Side-chain swaps in a minibinder against a Streptomyces YbjN domain-containing protein

The starting design was a helical minibinder of 66 residues, modelled with its third helix lying across the strands and adjoining loops of a YbjN domain-containing protein from Streptomyces. Every structure was computed and every outcome is a prediction drawn from the modelled interface; nothing was measured.

Target sequence: MSTFDEYLTDWEFGEDWRPVVEHLAARVTSWPRGAPEPEDFCVDFPVDVLWTDGLLVWTSLVDPVRNMISTCLGGQIDRTGLRCGILNPHNPGDRLDCRFVLLGEGRSLSDLADVLLDWVAVEAARAARTRAEIRATGG

Starting design: MKRLERLAERLYEIYEDFRGRGLEELAEDAAEYFSDFLRIVAEGDRYEAIYYAMQLLHTAREHARQ

Backbone model:
Amino acid sequence: MSTFDEYLTDWEFGEDWRPVVEHLAARVTSWPRGAPEPEDFCVDFPVDVLWTDGLLVWTSLVDPVRNMISTCLGGQIDRTGLRCGILNPHNPGDRLDCRFVLLGEGRSLSDLADVLLDWVAVEAARAARTRAEIRATGG
Amino acid sequence: MKRLERLAERLYEIYEDFRGRGLEELAEDAAEYFSDFLRIVAEGDRYEAIYYAMQLLHTAREHARQ
Repeated sequence: MSTFDEYLTDWEFGEDWRPVVEHLAARVTSWPRGAPEPEDFCVDFPVDVLWTDGLLVWTSLVDPVRNMISTCLGGQIDRTGLRCGILNPHNPGDRLDCRFVLLGEGRSLSDLADVLLDWVAVEAARAARTRAEIRATGG
Repeated sequence: MKRLERLAERLYEIYEDFRGRGLEELAEDAAEYFSDFLRIVAEGDRYEAIYYAMQLLHTAREHARQ
């Protein structure tokens, strides 16, 4: 079950974006259990914050010691391309600590969404390995 | 906005579930998060509201695994 379904039930955004959100929802619904969980994914249309007709997608990672959300992985998709990185969990619409850029020329918005989710999967797995290493050292 | 209203409904359901099971401390925590979520929505900070909602959803999920 995906948090994207609430958007799709009451669609109120540009019709070009509906297939992109549907595609994201399908990918997220199939997301392996763990960190992140399917329910941890969020989407927003931040036109009033970013001054762009684009999409913001993120997921939250929990600090296992504090049991609190401590960071977000995600990115921004617009007509220029894809930017992925680290987001402030309290304001993911703020400046992105950008770690990956892919220009949009020749790619559909749904292709960019796939790359965003692939990037998140890789970075979440890296974070999980770091957590396992910390536990192994007593830490 | 409609997304935040539906999220509010889910958070209230978590509170009601904890209360109905007699999980007093969890219900109190959920009530505080729900109250804060509604206040933040009224202030117009949707990203902070989503943070509080995601935190409570995480708490409910972690309890369900016990």

On binder helix 3, Y47, I50, Y51 and M54 covered a largely nonpolar target surface that included C42, L56, W58, I69 and P89. Binder R46, R61 and R65 paired with acidic residues at either end, while helix 1 rested against target E6, Y7 and D10. Each variant was made from the best design so far, called the template. Swaps always refer to binder residues.

In R3L+H58V+T59I, the old R3 had hydrogen-bonded to target Y7 and paired with D44, H58 had touched target V62 and hydrogen-bonded to N67, and T59 had lacked a steady partner. The combination was predicted to strengthen binding and became the template. L3 settled against target T3, E6 and Y7, V58 kept the V62 contact, and I59 grazed N67, while binder R46 took over hydrogen bonding to target Y7. Compact nonpolar side chains may suit these surfaces, although no single swap can be credited.

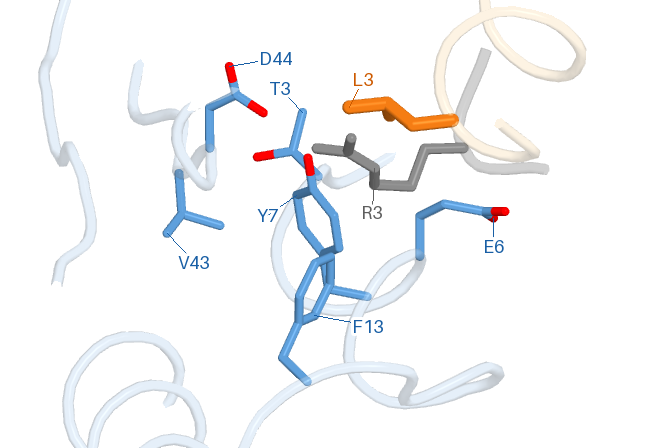
R3L beside target T3, E6, Y7 and D44, with the old side chain gray, the new one orange and target residues blue. The close-ups each come from a single predicted structure, whose polar contacts are dashed; the text follows the consensus of the predictions, so the two can differ.

E48P+M54L+R65Y altered a hydrogen bond donor-acceptor pair (binder E48 with target H90), the packing of M54 against target D40 and C42, and the salt bridge from R65 to target E37. The predicted effect was negative. P48 touched target N91 instead, L54 retained only C42, and Y65 found no lasting partner. Lost polar contacts may explain this, and proline may also have disturbed the helix.

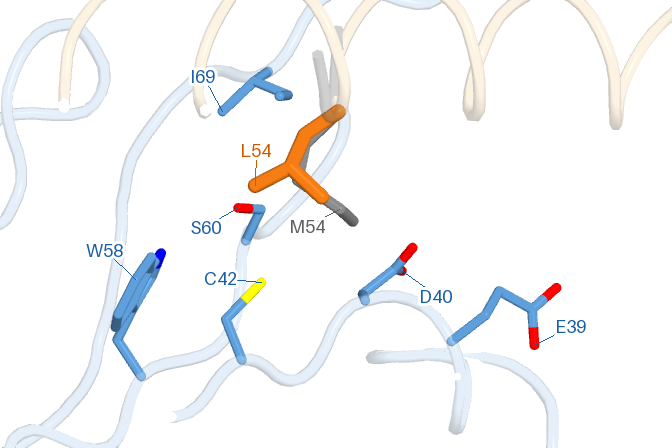
M54L near target D40, C42 and W58.

The next variant was K2F+Y47E+Q55A. K2 had touched target D10, Y47 had occupied a pocket formed by target L56, W58, L87, P89 and R95, and Q55 had hydrogen-bonded to the target backbone at N67 and I69. It was predicted to be strongly deleterious, and no reliable binding arrangement emerged. Placing a charge in a nonpolar pocket and removing backbone hydrogen bonds are both plausible causes.

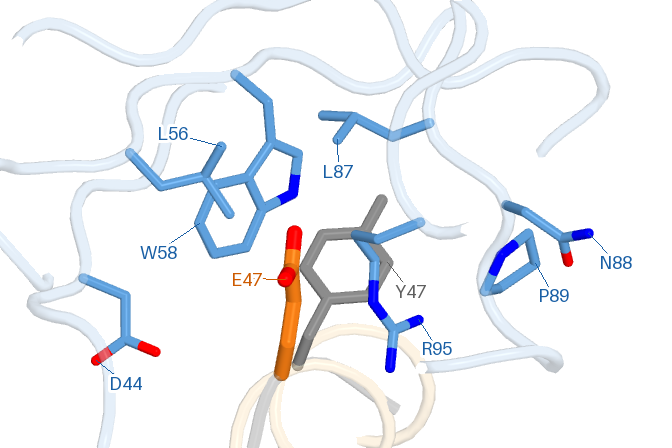
Y47E overlaid on the template's pose, with target L56, W58, L87 and P89.

R61S+R65Y replaced the arginines that paired with target D40 and E37, respectively. Binding was predicted to weaken greatly. The binder could not be placed with confidence, possibly because this acidic patch needs a positive partner near the end of helix 3.

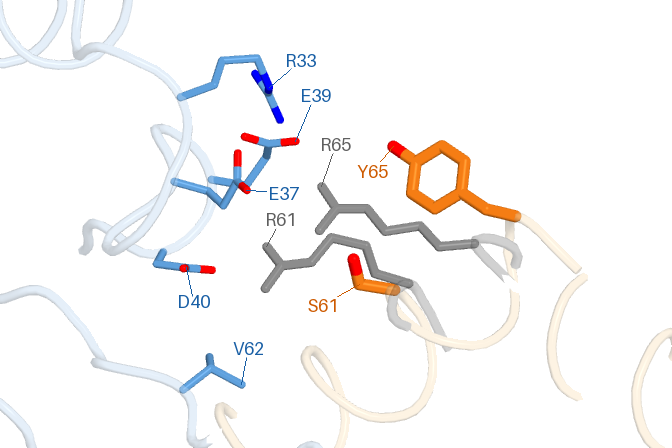
R61S+R65Y overlaid on the template's pose, near target E37, E39 and D40.

Y47F+Y52Q removed the hydroxyl from the ring in the target's W58 pocket and replaced Y52, which had leaned on target H90. This pair was predicted to be beneficial and was carried forward. F47 kept the tyrosine's contacts and also reached target C72. Q52 made no steady contact, and binder R65 lost its salt bridge to target E37 but no longer sat near the like-charged R33. The pocket may prefer a wholly nonpolar ring, though Y47F was not tested alone.

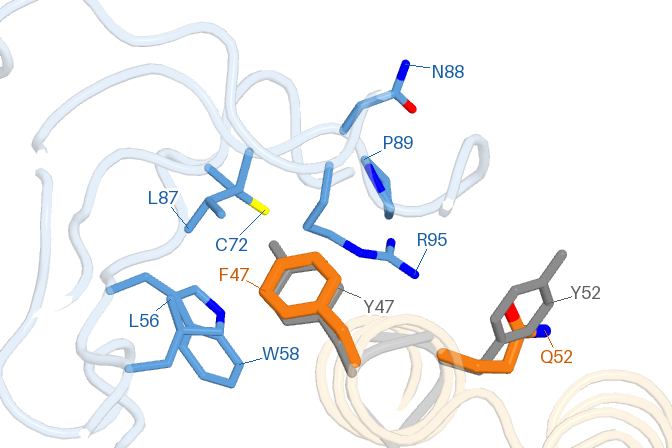
Y47F+Y52Q with target L56, W58, C72, L87 and P89.

Before the swaps L3S+L7F+Q55V, L3 had lain against target T3, E6 and Y7, L7 against target M1, and Q55 along the target backbone at N67 and I69. The predicted effect was strongly negative, with no trustworthy pose to inspect. Serine offers little nonpolar surface and valine cannot reproduce glutamine's hydrogen bonds, so both helices may have lost their hold.

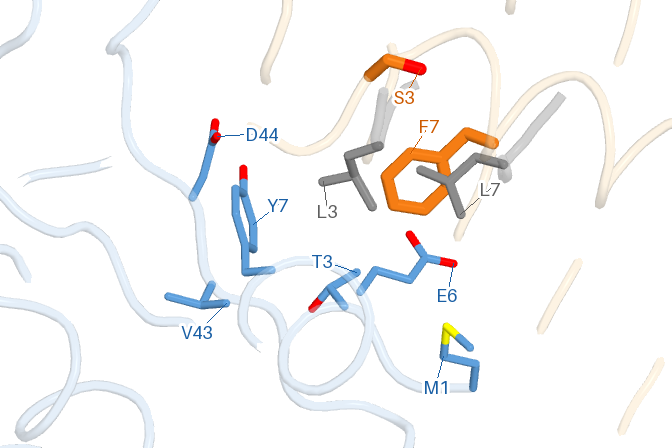
L3S+L7F near target M1, T3, E6 and Y7.

L3N+F47L changed the same leucine on the target's N-terminal helix, together with the ring in the W58 pocket. It was predicted to weaken binding sharply. N3 only brushed target E6, Y7 and D44, and L47 no longer reached target L56 or C72. Leucine probably underfilled the pocket, while asparagine seemed a poor substitute for nonpolar packing.

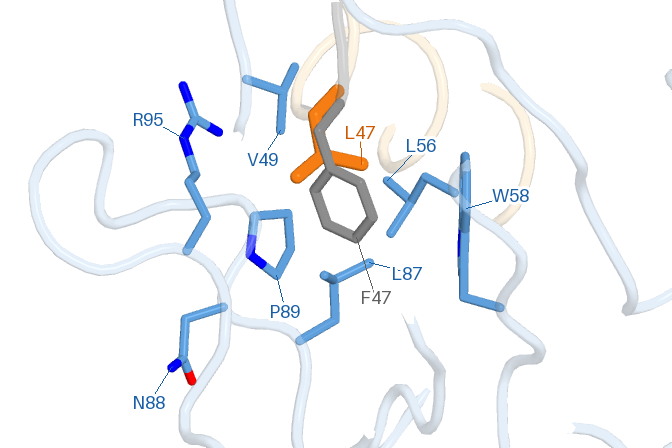
F47L among target L56, W58, L87 and P89.

In L3I+L7M+E48Y, the leucines had covered target M1, T3, E6 and Y7, and E48 had touched target P89 and hydrogen-bonded to H90. The variant was predicted to be neutral, so the template stayed. I3 and M7 preserved the leucines' contacts, and Y48 lay against target P89 and H90 without the hydrogen bond. Helix 1 appeared to tolerate nonpolar residues of similar size.

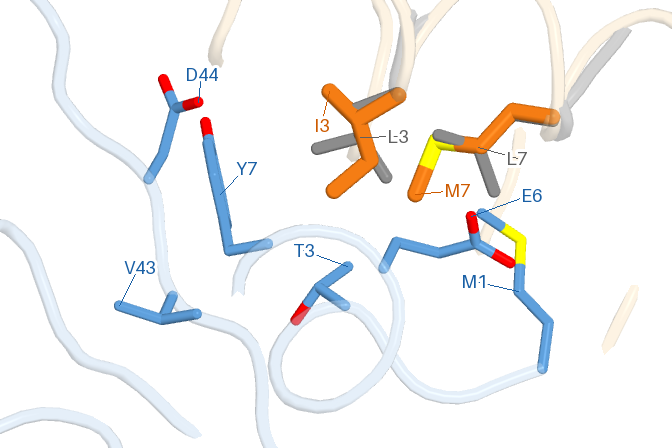
L3I+L7M beside target M1, T3, E6 and Y7.

F47Y+E48I restored the hydroxyl in the W58 pocket and replaced the glutamate bonded to target H90. A large negative effect was predicted. Y47 lost target L56, C72 and L87, I48 made only glancing contact, and the salt bridge from binder D45 to target R95 disappeared. This agreed with a preference for phenylalanine at 47, although I48 may share the blame.

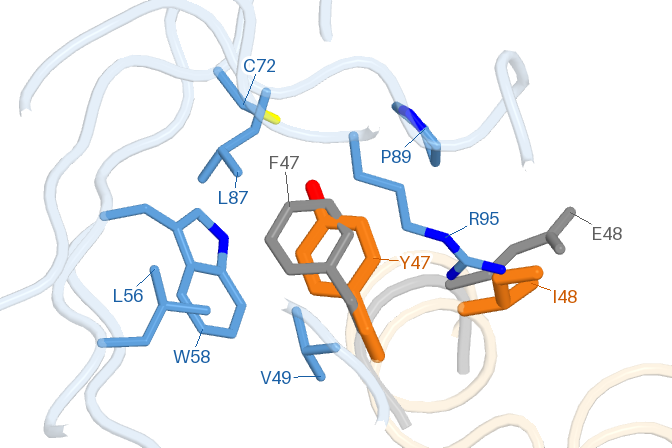
F47Y+E48I with target L56, W58, C72, P89 and R95.

D45Y+Q55M exchanged the loop aspartate paired with target R95 and the glutamine bonded to the backbone of target N67 and I69. The pair was predicted to be highly deleterious. Y45 had no stable partner, while M55 still touched target M68 and I69 but formed no hydrogen bonds. Packing alone apparently could not make up for the lost polar interactions.

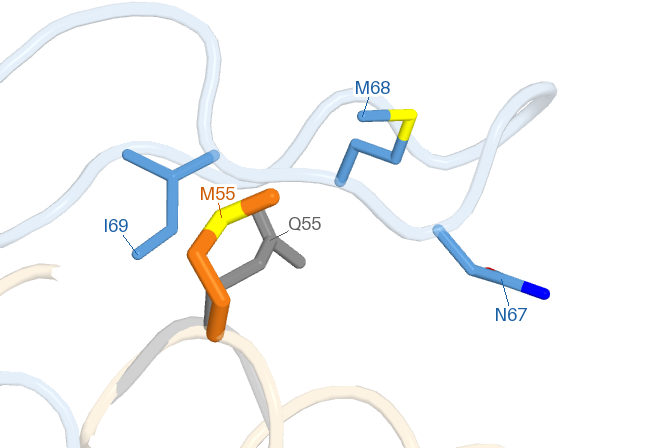
Q55M beside target N67, M68 and I69.

For M1I+R61K, the binder's own M1 had made no steady contact, and R61 had paired with target D40. Predicted binding was essentially unchanged, and the swaps were not kept. I1 skimmed target Y7, E12 and F13, and K61 paired with target E39. The acidic patch seemed broad enough to accept either positive side chain.

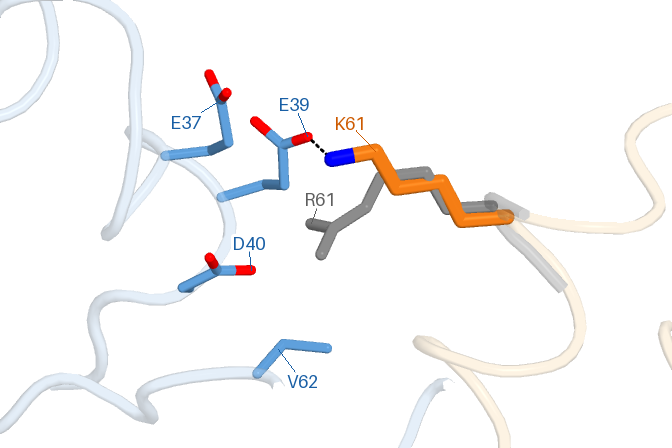
R61K near target E37, E39 and D40.

R6F+D45N+E62D involved R6, which had touched target M1 and paired with E6; D45, the partner of target R95; and E62, which had rested on target N67. Binding was predicted to weaken markedly. F6 lay against target M1, S2 and E6, N45 grazed P92, and D62 gained a hydrogen bond to N67. Losing the salt bridges, along with some neighbouring helix 1 packing, probably outweighed these new contacts.

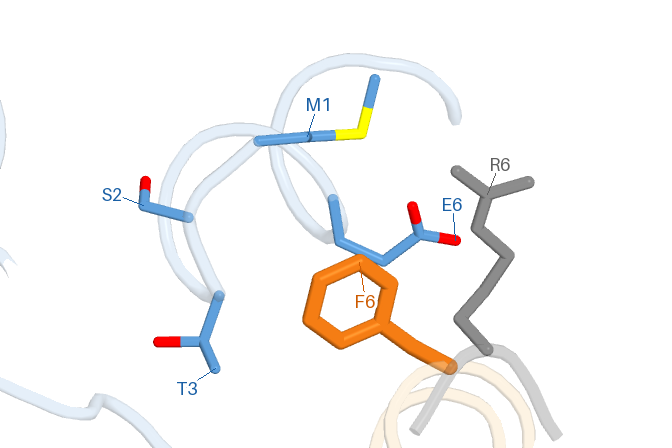
R6F with target M1, S2, T3 and E6.

In R46H+Y51M+V58H, R46 had bonded to target Y7 and D44, Y51 had sat among target I69, C72, P89 and H90, and V58 had touched target V62. The predicted effect was negative. H46 scarcely reached target D44, M51 traded H90 for W58, and H58 hydrogen-bonded to N67. The loss of the arginine's bonds or of the ring at 51 may have been responsible.

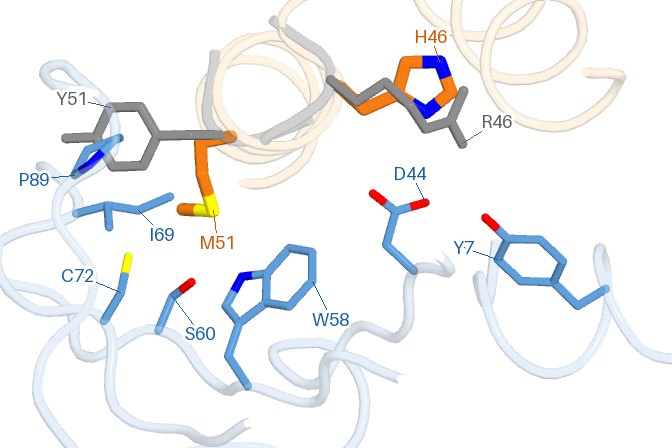
Y51M+R46H near target Y7, D44, W58, I69 and P89.

Y51F+V58D took the hydroxyl off the ring between target I69 and P89 and put an acid in place of the valine on target V62. This variant was predicted to be severely deleterious and yielded no dependable pose. A carboxylate against a nonpolar valine would be costly to strip of water, which offers a likely explanation.

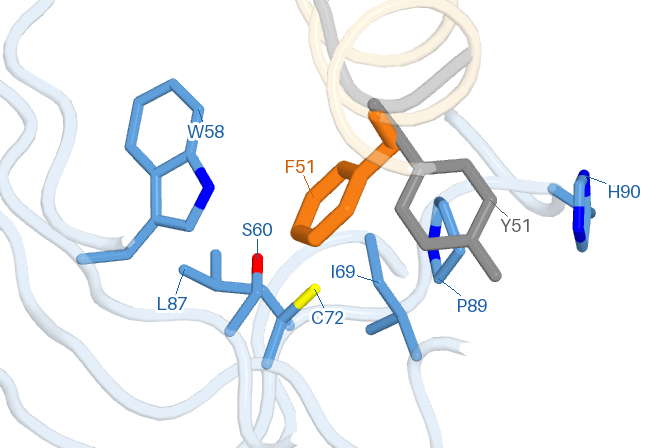
Y51F overlaid on the template's pose, among target I69, C72, P89 and H90.

Y51F+E62A combined the same ring swap with shortening of the glutamate on target N67. The predicted effect was positive, and this became the template. F51 kept target I69, C72, P89 and H90, and A62 still touched N67, so the contacts did not explain the gain. The result did point to V58D as the likelier problem in the preceding variant.

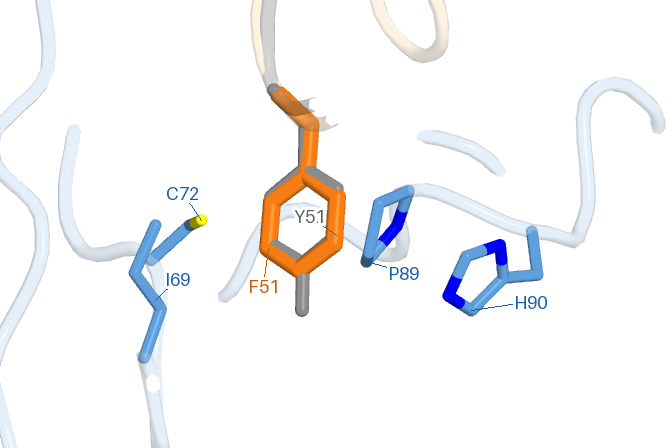
Y51F with target I69, C72, P89 and H90.

F47W+F51Y+R61K enlarged the ring in the W58 pocket, returned a hydroxyl near target I69, and changed the partner of target D40. It was predicted to weaken binding substantially. Both W47 and Y51 lost target C72, although K61 paired with target E37, E39 and D40. Since lysine had been tolerated earlier, a poorer fit of the rings was the more probable cause.

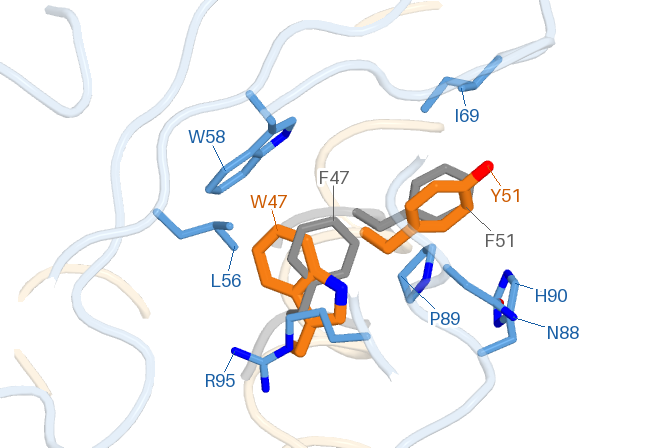
F47W+F51Y among target L56, W58, I69, P89 and H90.

E28R+I59V concerned a helix 2 residue with no steady target contact and an isoleucine that only grazed target N67. The swaps were predicted to be deleterious. R28 remained without a partner and V59 touched target I69, but the binder shifted, moving F47 away from target C72, P89 and R95 toward P46 and V49. Why these peripheral swaps moved the binder was unclear from the contacts.

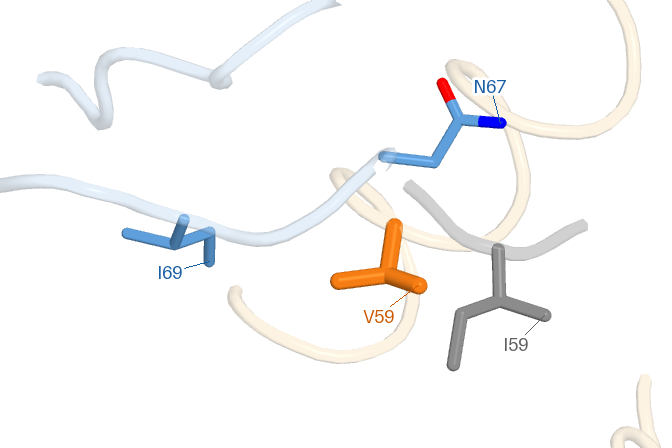
I59V beside target N67 and I69.

In M54S+Q55W+V58W, M54 had covered target D40 and C42, Q55 had bonded to the target backbone, and V58 had touched target V62 and N67. The predicted effect was heavily negative. S54 lost contact, W55 lay on target V62, M68 and I69 without hydrogen bonds, and W58 made only marginal contact. Added bulk apparently could not replace the original fit.

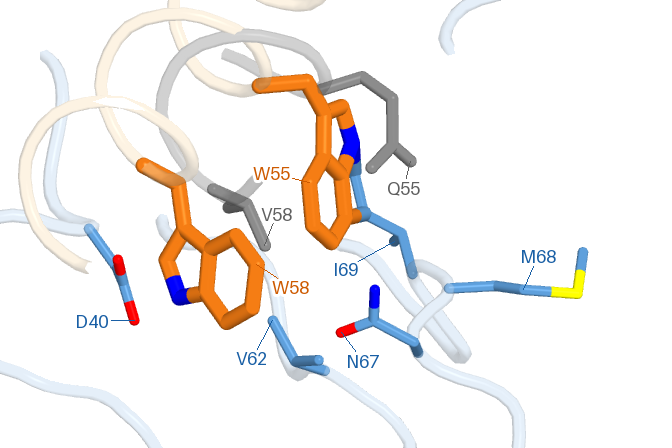
Q55W+V58W near target V62, N67, M68 and I69.

L3I+I50V reshaped the leucine on target T3, E6 and Y7 and shortened the isoleucine on target D44 and W58. Binding was predicted to weaken. I3 lost target Y7, V50 lost D44, and binder F47 slipped off target C72. Because L3I had appeared in a neutral variant, the smaller residue at 50 was the likelier cause.

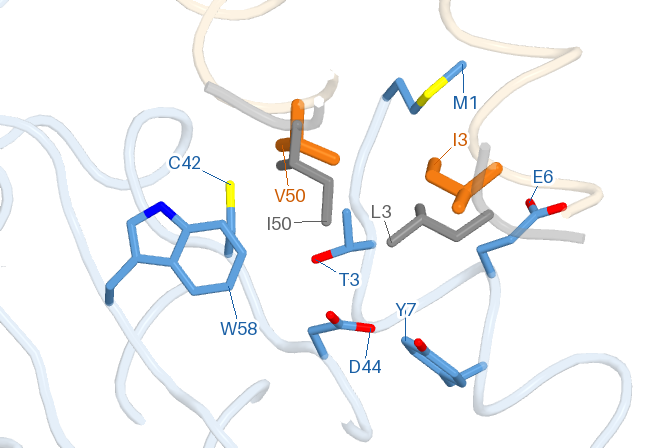
L3I+I50V with target T3, E6, Y7, D44 and W58.

The best design overall came from the Y51F+E62A variant and carried R3L+Y47F+Y51F+Y52Q+H58V+T59I+E62A relative to the start. It was predicted to bind far more strongly than the starting design, and its interface was modelled with confidence.

Final design: MKLLERLAERLYEIYEDFRGRGLEELAEDAAEYFSDFLRIVAEGDRFEAIFQAMQLLVIARAHARQ

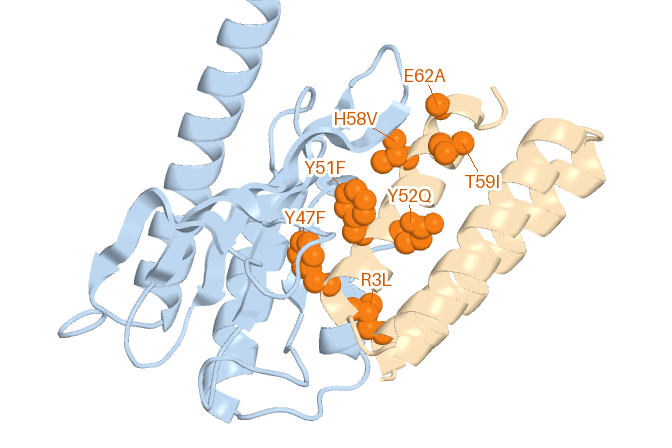
The final complex, with the target pale blue, the binder pale orange and side chains that differ from the start as orange spheres.

For this target, the predictions favor a nonpolar core on binder helix 3, although swaps were always made together and individual preferences remain inferences. That core has phenylalanine at 47 against target L56, W58, C72 and L87, phenylalanine at 51 against I69, C72 and P89, isoleucine at 50, methionine at 54 and a small nonpolar residue at 58. On helix 1, leucine-sized nonpolar residues at 3 and 7 suit the target's N-terminus. Around the core, the predictions favor glutamine at 55 for the target backbone at N67 and I69, and complementary charges: binder R6 with target E6, D45 with target R95, R46 with target D44, and arginine or lysine at 61 with the acidic patch around target D40. They disfavor acids at 47 or 58, a smaller, larger or more polar residue at 47, small polar residues at 3, replacement of Q55, and giving up these salt bridges for uncharged side chains.